# Designing a minibinder against a Nudix hydrolase

The target is a Nudix hydrolase domain-containing protein from Gammaproteobacteria.

Target sequence: MTEFSGCKLALILNGKLLVYKRDFSDSIPFSGMYDLPGGGREGEESPVECVLRELEEEFGLQVSEERLSYCEKYALSSGSYGYFYAAKICEEELNMISFGNEGVSWQMMSIHDYLSKTDSIPHLKERIHKYLERAL

Starting binder: RRRYEEEIAFMLGEFTPEGAARFLREQLAVARRSLRDGDLERARDALRIALNFLRFYRRAYPELFQ

Here is the predicted structure of the unmutated complex.
Amino acid sequence: MTEFSGCKLALILNGKLLVYKRDFSDSIPFSGMYDLPGGGREGEESPVECVLRELEEEFGLQVSEERLSYCEKYALSSGSYGYFYAAKICEEELNMISFGNEGVSWQMMSIHDYLSKTDSIPHLKERIHKYLERAL
Amino acid sequence: RRRYEEEIAFMLGEFTPEGAARFLREQLAVARRSLRDGDLERARDALRIALNFLRFYRRAYPELFQ
């Protein structure tokens, strides 16, 4: 539980997923692709601290740990680990989003659309599939 | 900075060489389909995605590009 490289978060409302489009930039990986809130570990933070910090930094949302209803630890091909979380979000929280300067835009995209797009990050599709199977 | 370095390591760590090749093939296929359909913007975006990925993946695993 202490060794991990990063976290991602599926925030869901009415079958739609909070996503953002990464900038087209030479200085970042996966530029121009649709991504989920989250990012790399900083310092000695726990996985939960990491994902909630990223959510606040990228979207200005302060969400308590108790809101996380799903957690998957998964192995990376690098030999490290990632953590994938899910939580429900409400319309009021969506209206409070303060989107940072790290991407082009954000949106609530249907889960079906995210899974079908060729410019969605592939490993996130796999994580979302596993989440949906367990939620059934 | 340090946040970006950790995020880059995290995201690139999700790809095996086989996965990277598959991802690149998929983006090239999108570009080819888009050109057939006359959708130049989608073709350009697919090519940008592929080239950006290759740039970062090569930096992370230079031994694969000898």

All structures and binding effects here are computed rather than measured, and may be mistaken.

## 1. Ile8Leu

Problem: Binder Ile8, in the first helix, rests against target Pro29. Does moving its branch point matter?

Solution: Predicted binding is about the same, so the starting design remains the incumbent, the best so far. Leucine also meets Pro29, which apparently accepts either shape.

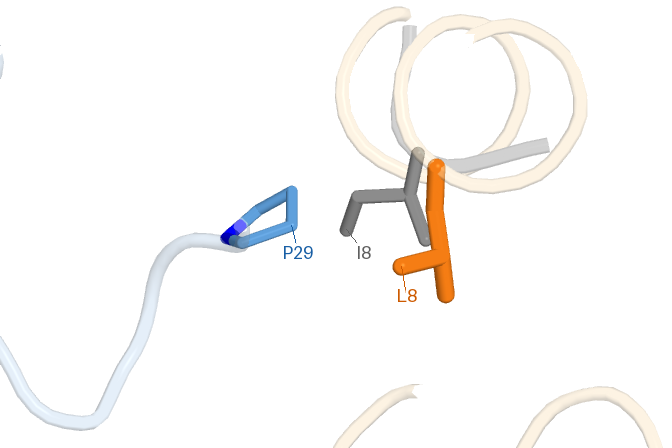
Ile8Leu beside target Pro29, with the old side chain gray, the new one orange and target residues blue. Here and below, any dashes link polar atoms that lie close in one sampled model; a bond that most other predictions lack is treated as absent in the text.

## 2. Met11Asn + Phe15Tyr

Problem: Binder Met11 touches target Arg22 and Phe30. Phe15, in the following loop, touches target Phe30 and Pro122 and hydrogen-bonds to Ser77 through its backbone. What do more polar replacements do?

Solution: The variant is predicted to bind better and becomes the incumbent. Asn11 keeps only Phe30. Tyr15 also keeps Phe30 and lies against target His123, hydrogen-bonding to its backbone and side chain. Those bonds may help, but this pairing cannot separate the swaps.

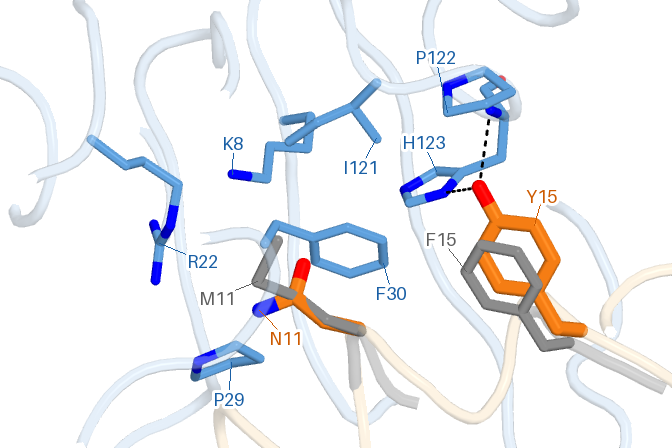
Met11Asn + Phe15Tyr near target Arg22, Phe30, Pro122 and His123.

## 3. Asp45Glu

Problem: Binder Asp45, in the third helix, leans on target Phe24. What follows from lengthening the acid?

Solution: Predicted binding improves, and the swap is kept. Glu45 only grazes target Phe24 and Gly32, but binder Arg48 gains hydrogen bonds to target Ser31. The benefit may be indirect, with the longer acid helping to position that arginine.

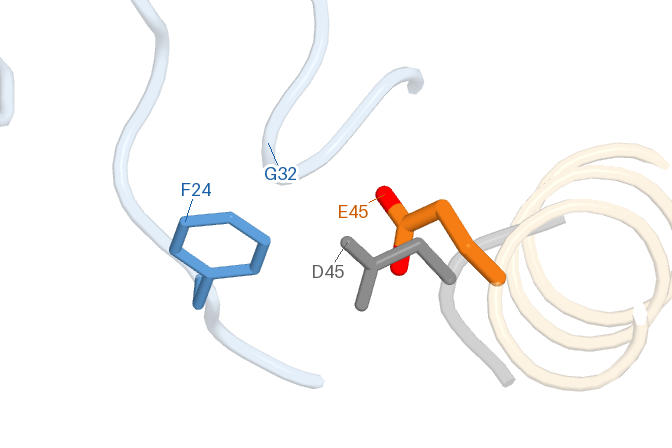
Asp45Glu near target Phe24 and Gly32.

## 4. Gly13Ser

Problem: Binder Gly13, late in the first helix, hydrogen-bonds through its backbone to target Ser77. How does a small side chain fare here?

Solution: This variant is predicted to bind better and takes over as incumbent. Ser13 makes the same bonds, so its contacts do not explain the gain. Being less flexible than glycine, serine may steady that backbone.

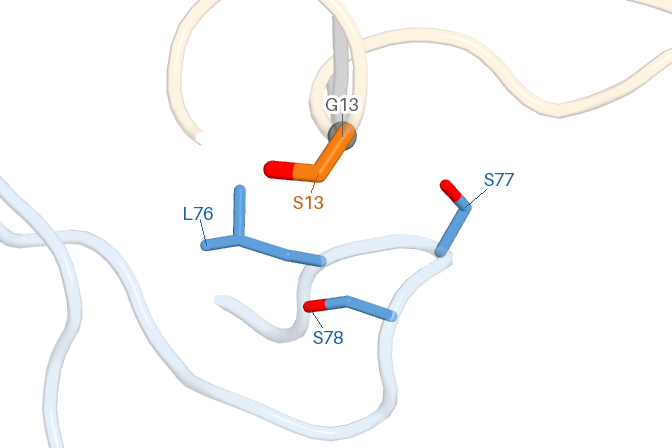
Gly13Ser beside target Leu76, Ser77 and Ser78.

## 5. Glu14Gln

Problem: Binder Glu14 hydrogen-bonds to target Tyr74 and sits against Tyr74, Leu76 and His123. Does its charge matter?

Solution: The prediction hardly moves, and Glu14 stays. Glutamine leaves Leu76 but bonds to both Tyr74 and His123, while binder Tyr15 loses its bond to the His123 side chain. Hydrogen bonding seems more relevant here than charge.

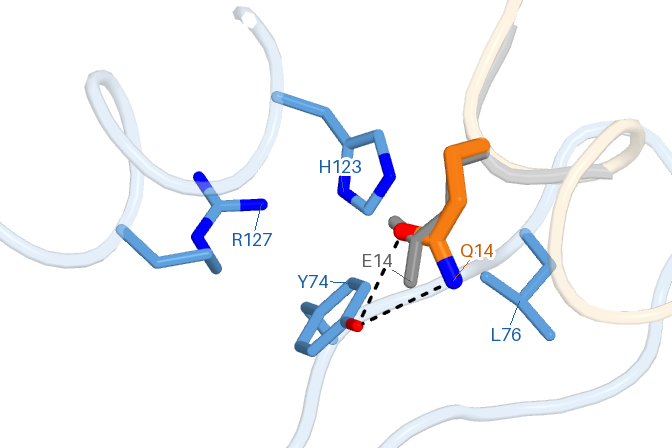
Glu14Gln among target Tyr74, Leu76 and His123.

## 6. Asn11Ile

Problem: Binder Asn11 contacts target Phe30. How does a branched hydrophobic residue do beside that ring?

Solution: It is predicted to bind worse, so Asn11 remains. Ile11 touches both Phe30 and target His123, and the contacts offer no clear cause. Branching so close to the backbone may fit this spot poorly.

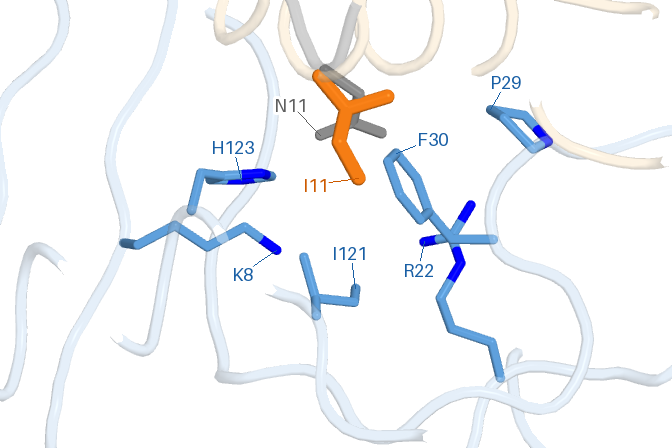
Asn11Ile near target Phe30 and His123.

## 7. Glu14Tyr + Phe56Leu

Problem: Binder Glu14 meets target Tyr74, Leu76 and His123, while Phe56, in the third helix, covers the target loop from Asp26 to Pro29. What if one position gains a ring and the other loses one?

Solution: Predicted binding is much worse, and neither swap is kept. Tyr14 retains glutamate's partners, Leu56 no longer reaches Asp26, and binder Tyr15 loses its bond to the target's His123 backbone. Crowding at 14 or thinner cover at 56 could be responsible.

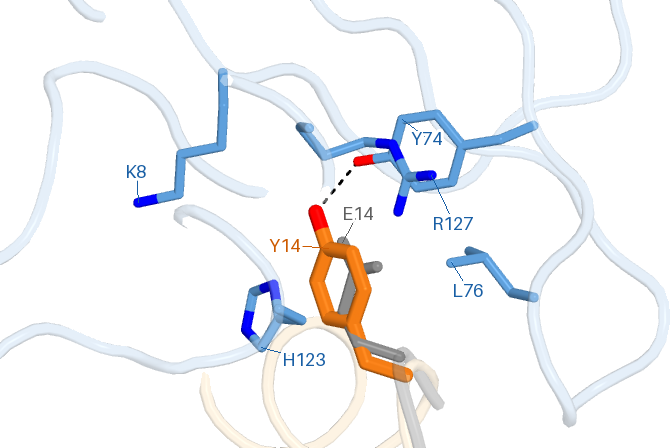
Glu14Tyr among target Tyr74, Leu76 and His123.

## 8. Arg42Ile

Problem: Binder Arg42, in the third helix, just brushes target Thr118. What does a shorter, uncharged residue change?

Solution: The variant is predicted to bind about as well, leaving the incumbent in place. Ile42 has no lasting target contact, suggesting that this position is peripheral.

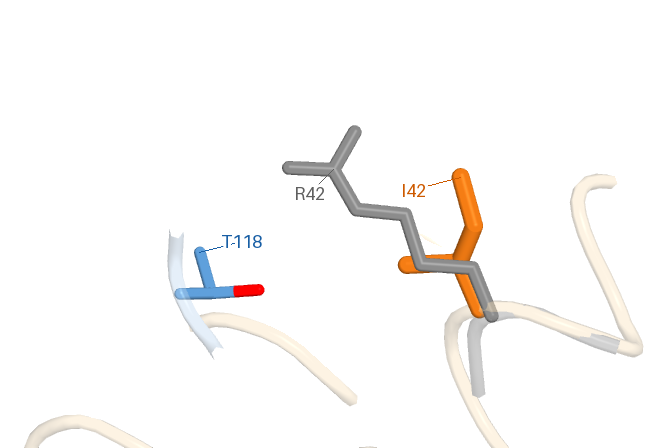
Arg42Ile near target Thr118.

## 9. Asn52Pro

Problem: Binder Asn52 hydrogen-bonds to the target backbone at Ile28, Phe30 and Ser31, bonds to the Ser31 side chain, and touches Pro29. How does proline compare?

Solution: It is predicted to bind much worse and is dropped. Pro52 merely rests on Ser31, and binder Tyr15 loses its bond to the target's His123 backbone. Proline cannot replace the amide's hydrogen bonds and probably distorts the third helix too.

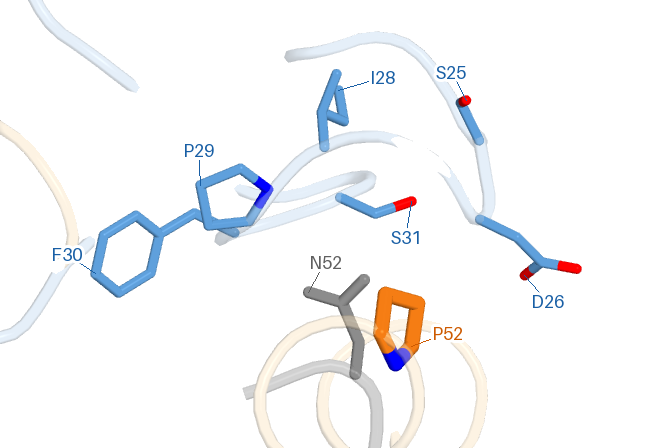
Asn52Pro beside target Ile28, Pro29, Phe30 and Ser31.

## 10. Asn11Met

Problem: Binder Asn11 still touches target Phe30. What happens when the original methionine returns, with Tyr15 present?

Solution: Predicted binding is essentially unchanged, so Asn11 stays. Met11 keeps Phe30 and regains target Arg22. This suggests that Tyr15 supplied the gain in variant 2, and that isoleucine's problem was shape rather than hydrophobicity.

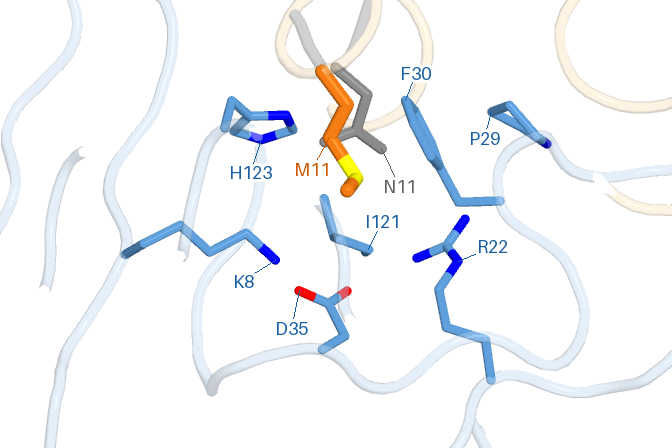
Asn11Met near target Arg22 and Phe30.

## 11. Tyr15Met

Problem: Binder Tyr15 lies against target Phe30 and His123 and hydrogen-bonds to His123 and Ser77. What does a flexible hydrophobic chain do there?

Solution: The variant is predicted to bind worse, and tyrosine is retained. Met15 touches Phe30 and target Pro122 but makes none of those bonds. Phenylalanine had the same packing partners, so tyrosine's hydroxyl is probably part of its advantage over both.

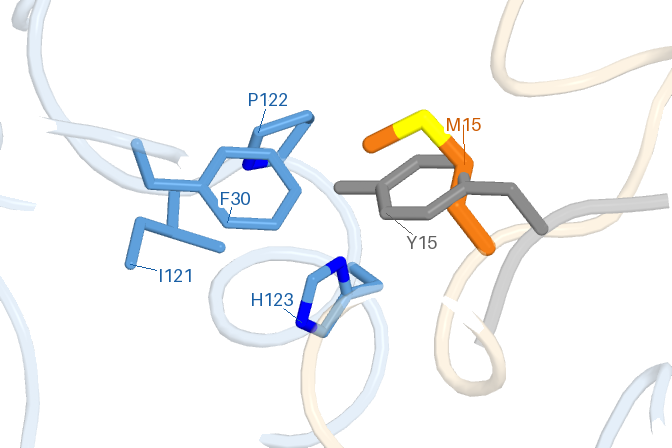
Tyr15Met near target Phe30, Pro122 and His123.

## 12. Phe10Leu + Arg55Glu

Problem: Binder Phe10 covers target Ser5, Gly6, Gly39 and Leu76, while Arg55 hydrogen-bonds to the backbone of target Asp26. What comes of shrinking one and reversing the other's charge?

Solution: Little changes in predicted binding, and the incumbent stands. Leu10 keeps only the glycines, Glu55 has no stable partner, and binder Glu6 gains a bond to the target's Gly40 backbone. Either the lost contacts matter little or the changes offset each other.

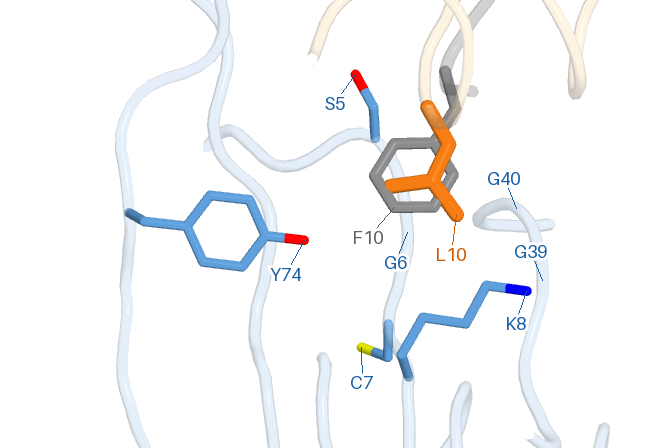
Phe10Leu beside target Ser5, Gly6 and Gly39.

## 13. Arg2Thr + Leu12Met

Problem: Binder Arg2, near the chain's start, makes no lasting target contact. Leu12, in the first helix, only skims target Pro29 and Ser77. How does replacing both work out?

Solution: The pair is predicted to bind better and becomes the incumbent, although binder Tyr15 loses its bond to the target's His123 side chain. Thr2 stays clear of the target, while Met12 settles onto Pro29 and Phe30. Methionine's flexible reach is a plausible cause, but neither swap is tested alone.

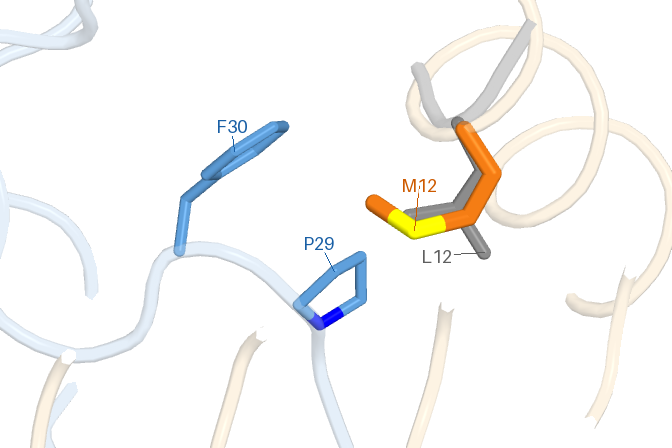
Leu12Met beside target Pro29 and Phe30.

## 14. Ser13Leu + Arg48Gln

Problem: Binder Ser13 bonds through its backbone to target Ser77. Arg48, in the third helix, lies on target Phe24 and hydrogen-bonds to Ser31. What do a bulkier residue at 13 and a neutral one at 48 bring?

Solution: Predicted binding falls sharply, and both swaps are discarded. Leu13 keeps the Ser77 bonds and adds contact with target Leu76 and Ser78. Gln48 only brushes target Phe24 and Asp26. Losing the Ser31 bonds may be the cost, though leucine's bulk could also contribute.

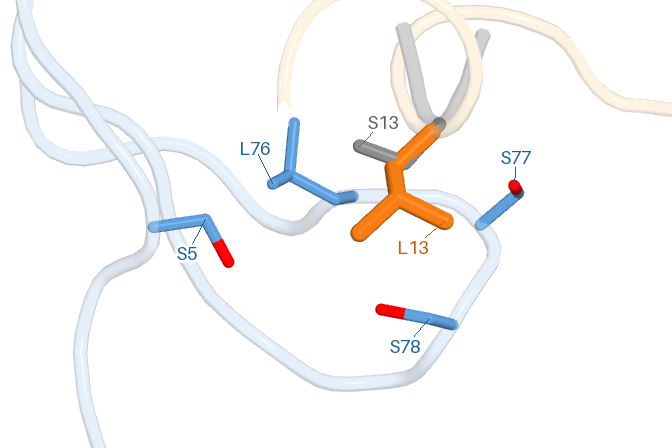
Ser13Leu beside target Leu76, Ser77 and Ser78.

## 15. Arg3His + Glu14Gln

Problem: Binder Arg3 forms salt bridges with target Glu42 and Glu57 but sits near the like-charged Arg53. Glu14 now bonds to target Tyr74 and His123. What does removing both charges do?

Solution: The two designs are predicted to bind similarly, so the incumbent holds. His3 hydrogen-bonds to Glu42, and Gln14 preserves the bonds to Tyr74 and His123. Neither charge appears essential.

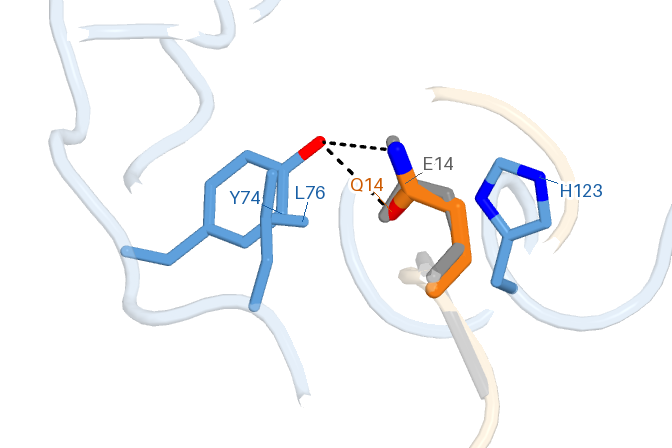
Glu14Gln with target Tyr74, Leu76 and His123.

## 16. Tyr61Phe

Problem: Binder Tyr61, in a loop near the chain's end, hydrogen-bonds to target Ser77. How much is its hydroxyl worth?

Solution: Predicted binding stays level, and Tyr61 is kept. Phe61 scarcely touches Ser77, so the bond probably adds little, perhaps because water can replace it.

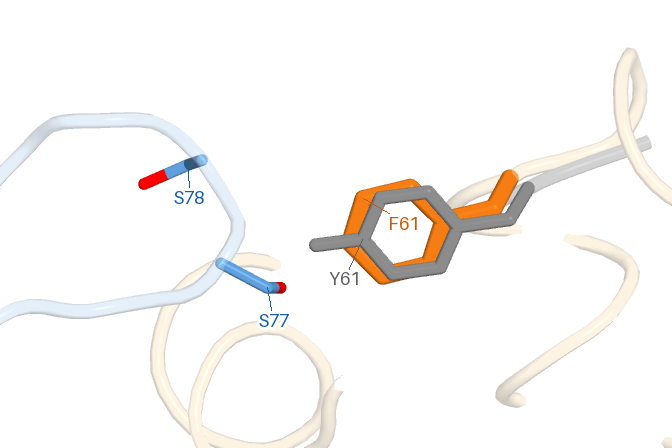
Tyr61Phe near target Ser77 and Ser78.

## 17. Thr16Asn

Problem: Binder Thr16, in the loop after the first helix, grazes target Ser77. Does another small polar residue make a difference?

Solution: No real difference is predicted, and Thr16 stays. Asn16 touches Ser77 just as lightly, consistent with a position at the rim of the interface.

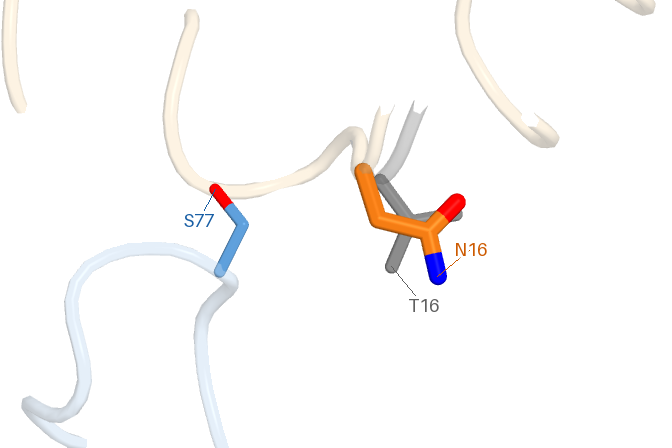
Thr16Asn near target Ser77.

## 18. Gln27Glu

Problem: Binder Gln27, in the second helix, hydrogen-bonds to the backbone of target Thr118. What if its amide becomes an acid?

Solution: The variant is predicted to bind much like the incumbent and is not adopted. Glu27, lacking the amide's donor group, makes only faint contact with Thr118. That bond seems dispensable.

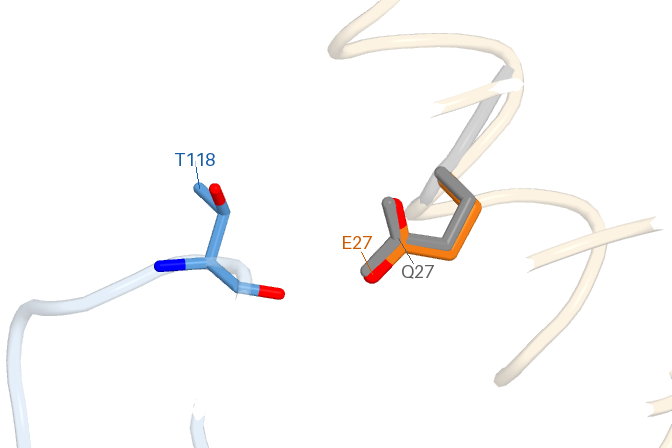
Gln27Glu near target Thr118.

## 19. Arg3Phe

Problem: Binder Arg3 pairs with target Glu42 and Glu57, close to Arg53. How does an aromatic ring fare among these charges?

Solution: The predicted result is a tie, so Arg3 remains. Phe3 simply rests on Glu42. As with histidine, losing the salt bridges may be balanced by ending the repulsion from Arg53.

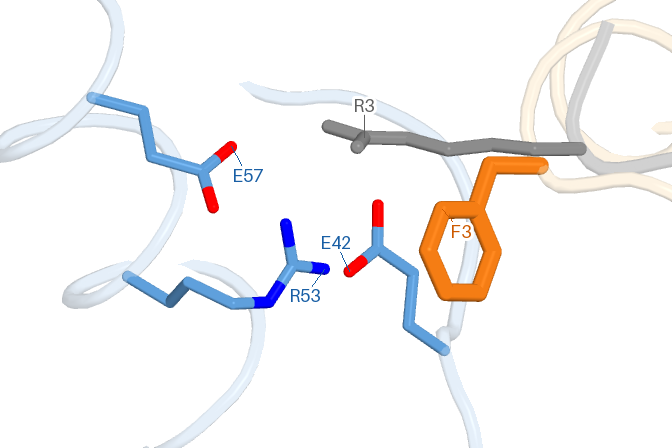
Arg3Phe among target Glu42, Arg53 and Glu57.

## The resulting design

Variant 13 is the overall best and is predicted to bind much better than the starting design. It carries Arg2Thr + Met11Asn + Leu12Met + Gly13Ser + Phe15Tyr + Asp45Glu.

Final binder: RTRYEEEIAFNMSEYTPEGAARFLREQLAVARRSLRDGDLERAREALRIALNFLRFYRRAYPELFQ

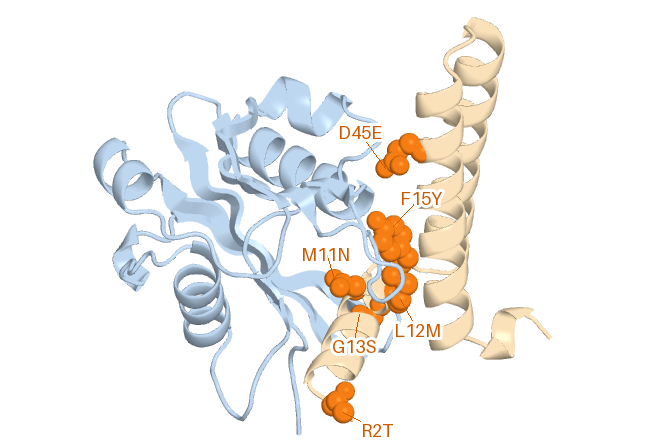
The whole final complex, with the target pale blue, the binder pale orange and side chains that differ from the start as orange spheres.

## What this target wants

The predictions favor hydrophobic cover over target Pro29 and Phe30, supplied by binder Ile8, Met12, Tyr15, Phe23, Phe53 and Phe56, together with well-placed hydrogen bonds. Binder position 15 does best with tyrosine, which reaches the target's His123 backbone. Position 52 suits an amide that bonds along the target loop from Ile28 to Ser31. Arg48, with glutamate at binder position 45, appears to reinforce that hold.

Serine is favored at binder position 13, whose backbone meets target Ser77. Position 14 accepts glutamate or glutamine against target Tyr74 and His123, and position 11 accepts asparagine or methionine. Binder positions 3, 8, 16, 27, 42 and 61 tolerate the swaps tried.

The predictions argue against proline at 52, isoleucine at 11 and methionine at 15. They also disfavor Glu14Tyr + Phe56Leu and Ser13Leu + Arg48Gln, though each swap's share of the loss is unresolved.